Client: A tyrosine on a helix stands out at this site on the preprotein translocase subunit SecB, from Eubacteriales. What does a nanobody need in order to bind there?

The target sequence is: MIDLEKTMVREIKYVNKLGDNATINLESSIKYDSNYNKKEQQSLGKVFLKVGDEDGKKDFYLSIEFHGVFHVDEDLEADVVSNETYKLLYPHLQAYVSSVTALSGIPPLRLPSFQ

The starting nanobody is: QVQLQESGGGLVMTGGSLRLSCAVSGRTFNLMMLAWFRQAPGKEREFVSGMRVADGTTYSADSVKDRFTISRDKTKNTVYLQMNSLKPEDTAVYYCAAAKEFHPDSYNRPENYDYWGQGTQVTVSS

A model of the two together, with the target as the first chain:
């Protein structure tokens, strides 16, 4: 059993200089760090999302450091914990990004779902 | 901290098949993407096929998508490239690569990969 106990946005950087009716192609990247403490039955997952270009040459940039704290009630290998916690945490990141971008006056940015 | 070692290259006739293997070892639990690239003499390294680790979604270059299949054996921590219907233009050094970041719109760019194997030669003769 792996339970997500809480989520936290540790850092967000957001720049939106898009004009009305702008059309842009944005590149993104996602990194995940999993720190599993088997003795304490706990894992800390950190998702790092970047969208756009931080140097400001594109008129849109979003960067988020997003954490999840998990309880791991099984004797699992680190790679299993990493993969399963990422799958549990990712939908929460999707919802957060969609909400932040929608509330900033643009169509919501929808991160791709798992297949 | 992540090591990649390719094997399975060699000489094959046009129309033949090969399966390349890539043994992945070290600190592998934070990898987000696994891929095969190739480089023919005098050309730039180009994307062949890749797999998103989290869900096994695969990606392939248009030139190979009907003939090459990427797969993974999680128990052996090994990535495979099954190459069928080989052509002389498939002749290249094939490289296994891994990345800590997934780039949905640029997974085909070599600069987005952190770890590389030493390569295995594939030669397709007429």

Consultant: Every structure and binding effect here comes from computation, not measurement. Numbering is sequential along each chain, with no antibody scheme.

Your tyrosine is target Tyr86, and binder Met32 in CDR1 and Ala54 in CDR2 rest against it. CDR2 also reaches the target's last residues, Phe114 and Gln115. CDR3 lies along a target strand, where binder Phe102 makes a backbone hydrogen bond with target Ile30 and binder Arg109 forms a salt bridge with target Glu27.

Client: What happens with binder Ala54 to Gly, in CDR2?

Consultant: The variant comes out far behind in the prediction, so the starting design remains the incumbent. The alanine methyl sits against target Tyr86 and Phe114, whereas with glycine no reliable binding pose emerges. Losing that packing and loosening the loop's backbone could both contribute.

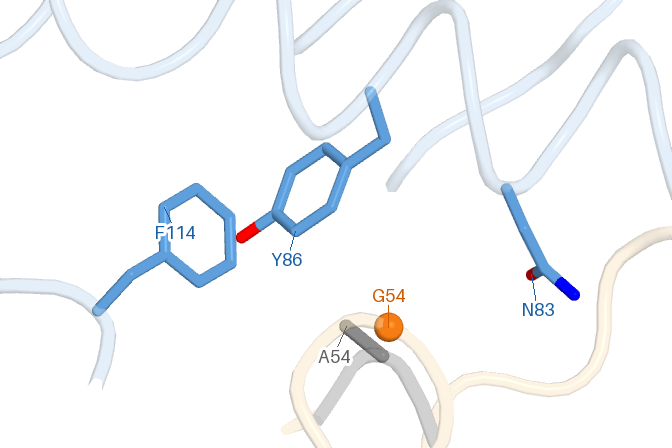
Binder Ala54 to Gly is shown with the old side chain in gray, the new residue in orange, and target Asn83, Tyr86 and Phe114 in blue. These views use one predicted model apiece and draw its polar contacts as dashes; the text follows the consensus of the predictions, so the two can differ.

Client: And binder Arg52 to Gln, in the same loop?

Consultant: The modelled interaction gets stronger, and this variant becomes the incumbent. Arginine only grazes target Ser113, Phe114 and Gln115, and glutamine grazes just Phe114. Binder Ala54 also loses its packing against Phe114, so the contacts don't explain the gain. Perhaps a shorter, neutral side chain is easier to accommodate than a charge with no partner.

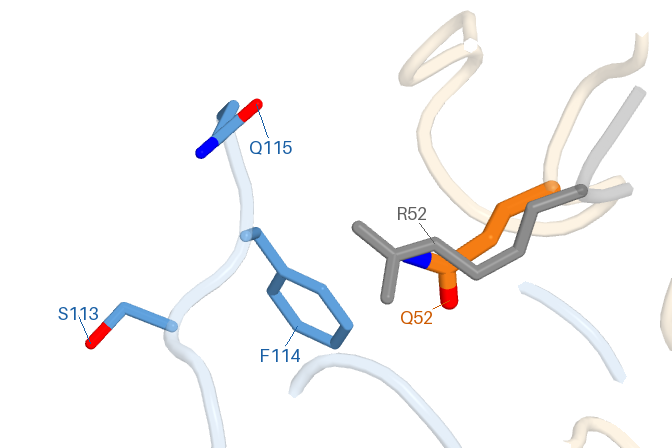
Binder Arg52 to Gln appears beside target Ser113, Phe114 and Gln115.

Client: How does binder Lys100 to Thr fare in CDR3?

Consultant: It comes out level in the prediction, and Lys100 stays. Both side chains brush target Ile30 and Lys31, with threonine also brushing Tyr32. Packing is lost between binder Met32 and target Tyr32, and between binder Pro104 and target Pro112, at no evident net cost.

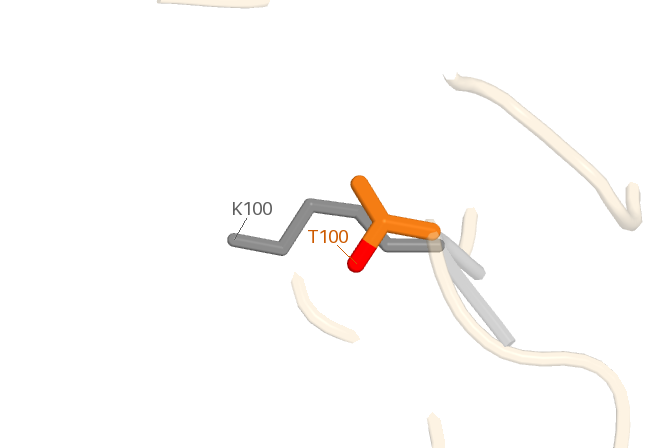
Binder Lys100 to Thr is shown with no target residue near enough to draw.

Client: What about binder Ala54 to Trp, back in CDR2?

Consultant: The modelled interaction gets much weaker, so the edit is dropped. In the incumbent, alanine nestles against target Asn83 and Tyr86, but the tryptophan variant cannot be placed with confidence. Taken with glycine, this suggests a snug space that rewards a methyl group and has no room for a large ring.

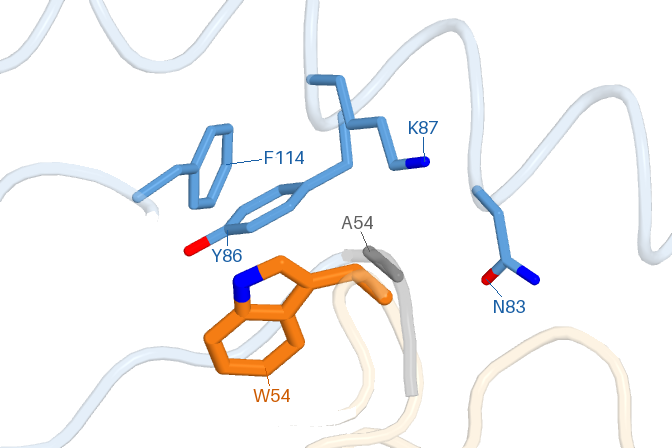
Binder Ala54 to Trp is drawn with target Asn83, Tyr86, Lys87 and Phe114.

Client: Suppose the binder takes Val53 to Leu in CDR2 together with Ser106 to Leu in CDR3.

Consultant: That pair falls behind in the prediction, and neither edit is kept. Position 53 hardly reaches target Asn83 either way. Leu106 presses against target Glu27, which serine only skims, and the salt bridge from binder Arg109 disappears, as does binder Pro104's packing on target Pro112. New contacts from binder Phe29, Asn30 and Glu101 don't compensate. A greasy group crowding a carboxylate is a plausible cause, though the two edits aren't separated.

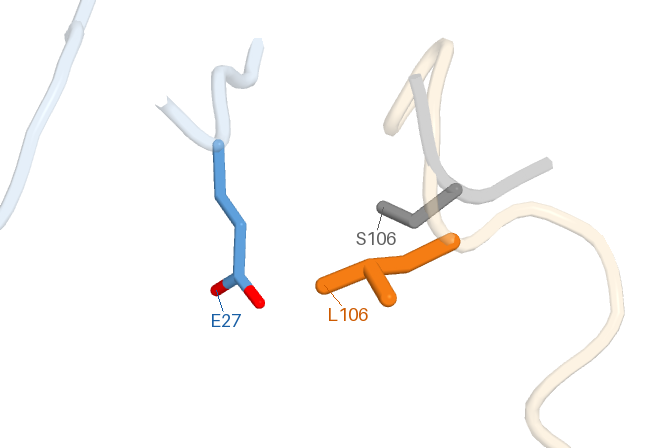
Binder Ser106 to Leu is shown next to target Glu27.

Client: What does binder Lys100 to Tyr do in CDR3?

Consultant: It puts the variant far behind in the prediction, and the incumbent stands. Lysine's light touch on target Ile30 and Lys31 gives way to a complex with no trustworthy pose. Since threonine is tolerated, the ring's bulk is a likelier problem than the missing charge.

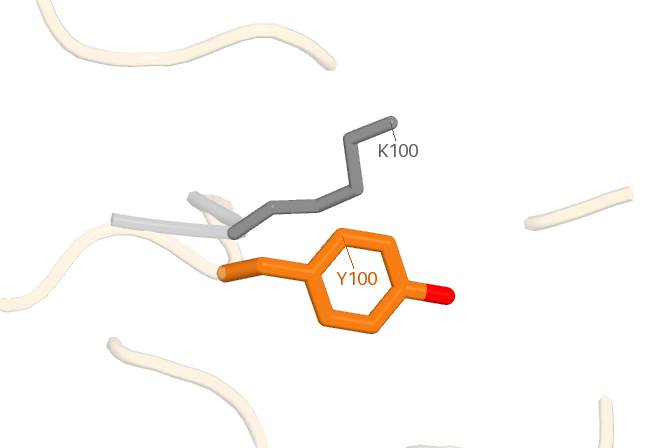
Binder Lys100 to Tyr is laid onto the earlier design's pose, with no target residue close enough to draw.

Client: How about binder Phe29 to His in CDR1, with Asp105 to His in CDR3?

Consultant: The modelled interaction is about unchanged, so neither is carried forward. His29 keeps phenylalanine's packing on target Asp79 and its backbone hydrogen bond to Ser82, and also meets Ala78. His105 hydrogen-bonds to target Ser28, as aspartate does, and adds packing on Leu26. Binder Ser106 gains a hydrogen bond to target Glu27. Extra contacts evidently need not improve a design.

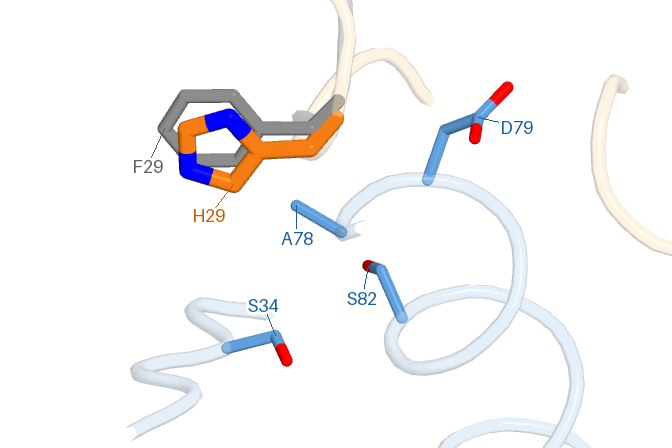
Binder Phe29 to His appears with target Ser34, Ala78, Asp79 and Ser82.

Client: And binder His103 to Tyr, in CDR3?

Consultant: This one comes out behind in the prediction, so His103 stays. Either ring lies against target Ser29. Binder Phe29 gains packing on target Ala78 and binder Glu101 a hydrogen bond to Ser29, but binder Pro104 loses its contact with target Pro112. The larger ring may shift the loop unfavorably.

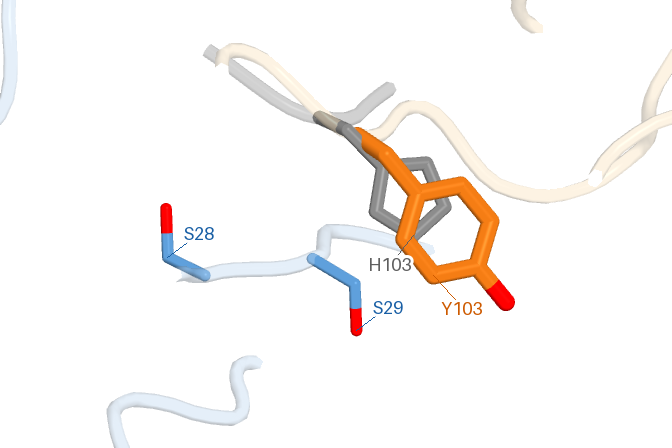
Binder His103 to Tyr is drawn beside target Ser28 and Ser29.

Client: What follows from binder Val53 to Thr, in CDR2?

Consultant: The modelled interaction gets weaker, and valine is retained. Both residues make only glancing contact with target Asn83, so the contacts offer no explanation. Trading a methyl for a hydroxyl may disturb the loop's own packing.

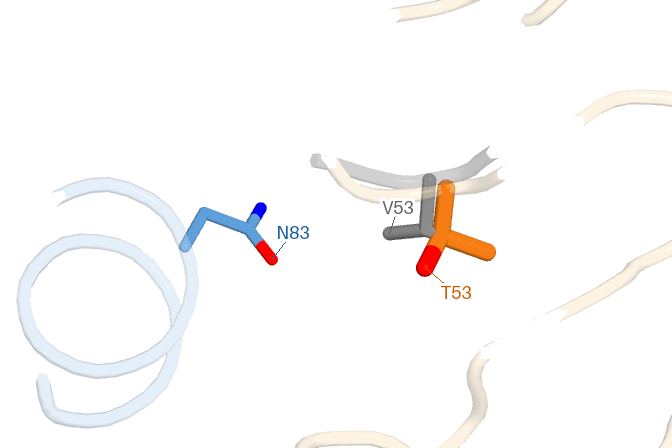
Binder Val53 to Thr is shown near target Asn83.

Client: What about binder Pro104 to Phe, in CDR3?

Consultant: It comes out ahead in the prediction and joins Gln52 in the incumbent. Proline packs only against target Pro112. Phenylalanine keeps that contact, spreads over target Ser28, Ser29 and Ile30, and makes a backbone-to-backbone hydrogen bond with Ser28. Hydrogen bonds also appear from binder Asn30 to target Asp33 and Ser34, and from binder Glu101 to target Ser29.

Proline restricts the backbone and has no amide hydrogen to donate. Replacing it probably lets CDR3 pair further along the target strand, while the ring covers nonpolar surface.

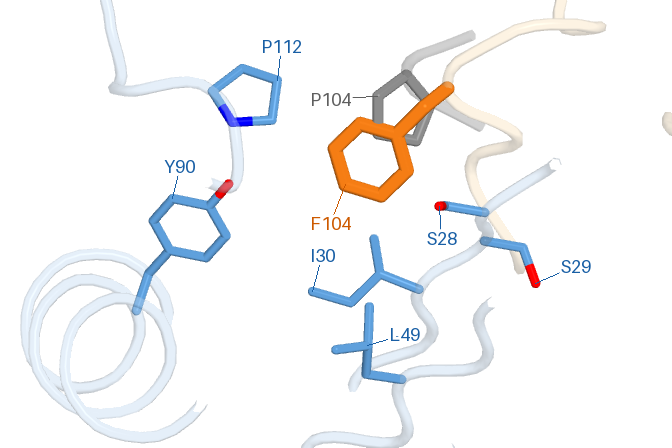
Binder Pro104 to Phe is drawn among target Ser28, Ser29, Ile30, Leu49, Tyr90 and Pro112.

Client: Suppose binder Lys100 to Glu comes with Phe104 to Pro, both in CDR3.

Consultant: The modelled interaction gets much weaker, and the incumbent holds. Proline retreats to target Pro112 alone, giving up the strand packing and the backbone bond to Ser28. The hydrogen bonds from binder Asn30 and Glu101 go too. Glu100, like lysine, only skirts target Ile30 and Lys31. Undoing Phe104 probably accounts for part of the loss, and glutamate may add a cost of its own.

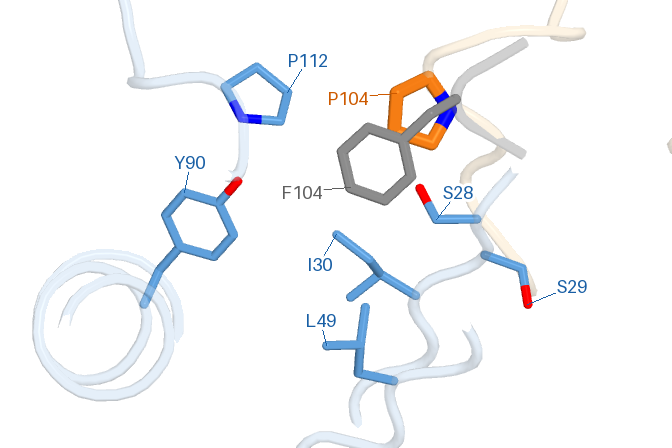
Binder Phe104 to Pro appears with target Ser28, Ser29, Ile30, Leu49, Tyr90 and Pro112.

Client: And binder Ala54 to Asp in CDR2, with Phe104 to Ala in CDR3?

Consultant: The variant lands far behind in the prediction and is set aside. In the incumbent, Ala54 rests on target Tyr86 and Phe104 lies along the target strand, but here no dependable pose is found. Aspartate may force a charge into a tight space, while alanine removes the ring's packing. Either or both could be responsible.

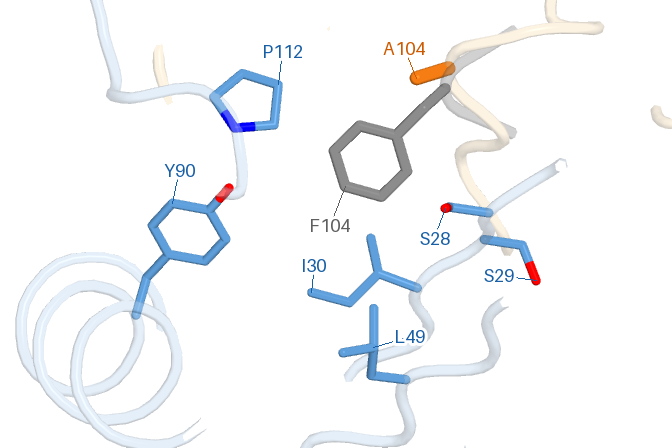
Binder Phe104 to Ala is laid onto the earlier design's pose, beside target Ser28, Ser29, Ile30, Leu49, Tyr90 and Pro112.

Client: How does binder Asp105 to Thr do in CDR3?

Consultant: It roughly ties with the incumbent in the prediction and isn't adopted. Aspartate lightly touches target Leu26, Glu27 and Ser28, whereas threonine hydrogen-bonds to Glu27. However, binder Arg109 loses its salt bridge to that glutamate, and binder Asn30 loses its bond to the backbone of target Ser34. It looks like an even trade.

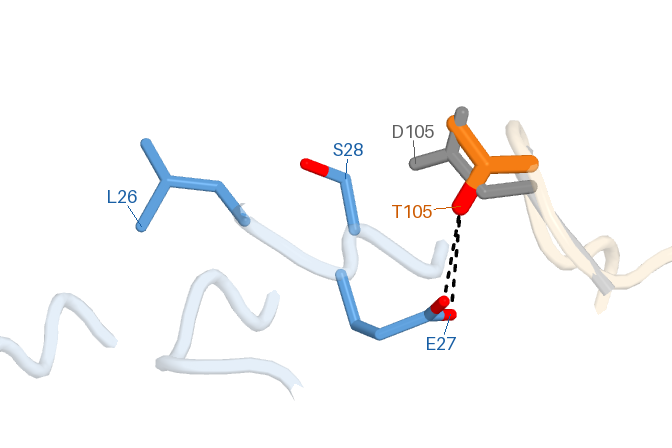
Binder Asp105 to Thr is shown with target Leu26, Glu27 and Ser28.

Client: What about binder Asp55 to Trp with Thr58 to Leu, both in CDR2?

Consultant: The modelled interaction gets stronger, and both edits enter the incumbent. Aspartate lies against target Phe114 and hydrogen-bonds to the backbone of Gln115. Tryptophan gives up that bond but spans target Tyr86, Lys87, Tyr90 and Phe114, where aromatic rings and lysine's hydrocarbon stem should suit a broad indole.

Packing also appears between binder Met32 and target Ile30, binder Gln52 and target Phe114, and binder Ala54 and target Asn83, while binder Asn30 loses its bond to target Ser34. Position 58 has no lasting target contact before or after. Tryptophan is therefore the likelier contributor, but no variant isolates it.

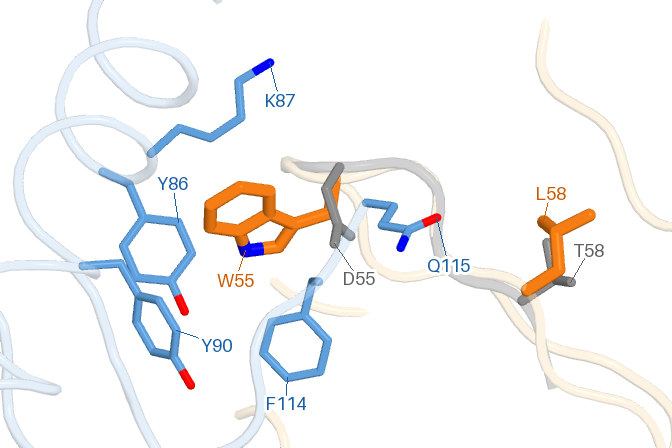
Binder Asp55 to Trp and Thr58 to Leu are drawn with target Tyr86, Lys87, Tyr90, Phe114 and Gln115.

Client: What does binder Asp105 to Thr do in the CDR3 of this incumbent?

Consultant: Again the prediction is about even, and Asp105 stays. Aspartate just brushes target Leu26, while threonine hydrogen-bonds to target Glu27. The backbone of binder Ser106 also bonds to Glu27, and binder Asn30 regains its bond to target Ser34, but the Arg109 salt bridge is lost once more. These seem to be comparable ways of engaging the same glutamate.

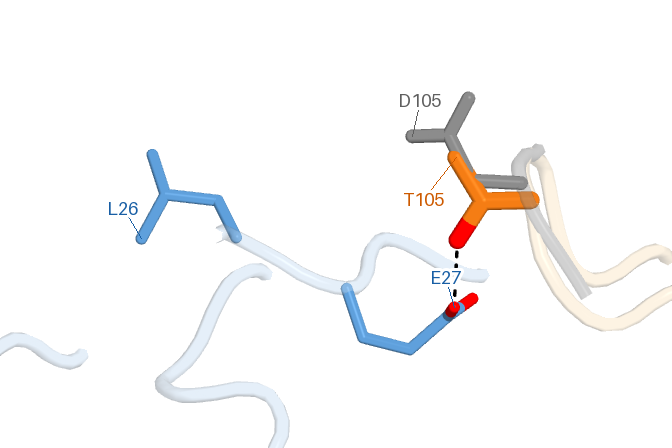
Binder Asp105 to Thr appears beside target Leu26 and Glu27.

Client: Which design is best overall?

Consultant: The incumbent carrying Arg52 to Gln, Asp55 to Trp, Thr58 to Leu and Pro104 to Phe. It comes out far ahead of the start in the prediction, with a confidently modelled interface.

Its sequence is: QVQLQESGGGLVMTGGSLRLSCAVSGRTFNLMMLAWFRQAPGKEREFVSGMQVAWGTLYSADSVKDRFTISRDKTKNTVYLQMNSLKPEDTAVYYCAAAKEFHFDSYNRPENYDYWGQGTQVTVSS

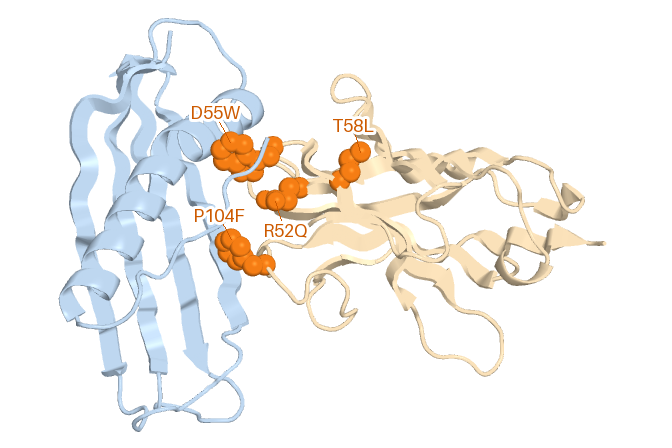
The whole final complex shows the target in pale blue and the binder in pale orange, with side chains that differ from the start as orange spheres.

Client: So what does this target want from a binder?

Consultant: The predictions favor backbone pairing along the target strand, together with aromatic packing. In CDR3, binder Phe102 and Phe104 bond to the backbone of target Ile30 and Ser28 respectively, and both pack against Ile30 and Phe114. Binder Glu101 and His103 meet target Ser29, and binder Arg109 pairs with target Glu27.

Around target Tyr86, they favor a small alanine at binder position 54 beside a broad tryptophan at 55, the latter seen only together with Leu58. Neutral glutamine is preferred to arginine at 52, and valine to threonine at 53. In CDR1, Met32 adds nonpolar packing on target Ile30, Tyr32 and Tyr86, while Phe29 rests on the target helix.

On the binder, the predictions argue against glycine or tryptophan at 54, tyrosine at 100 or 103, and proline at 104. Asp54, Glu100, Ala104, Leu53 and Leu106 are suspect, though each appears only alongside another edit. Rearranging hydrogen bonds around position 105 brings no predicted gain.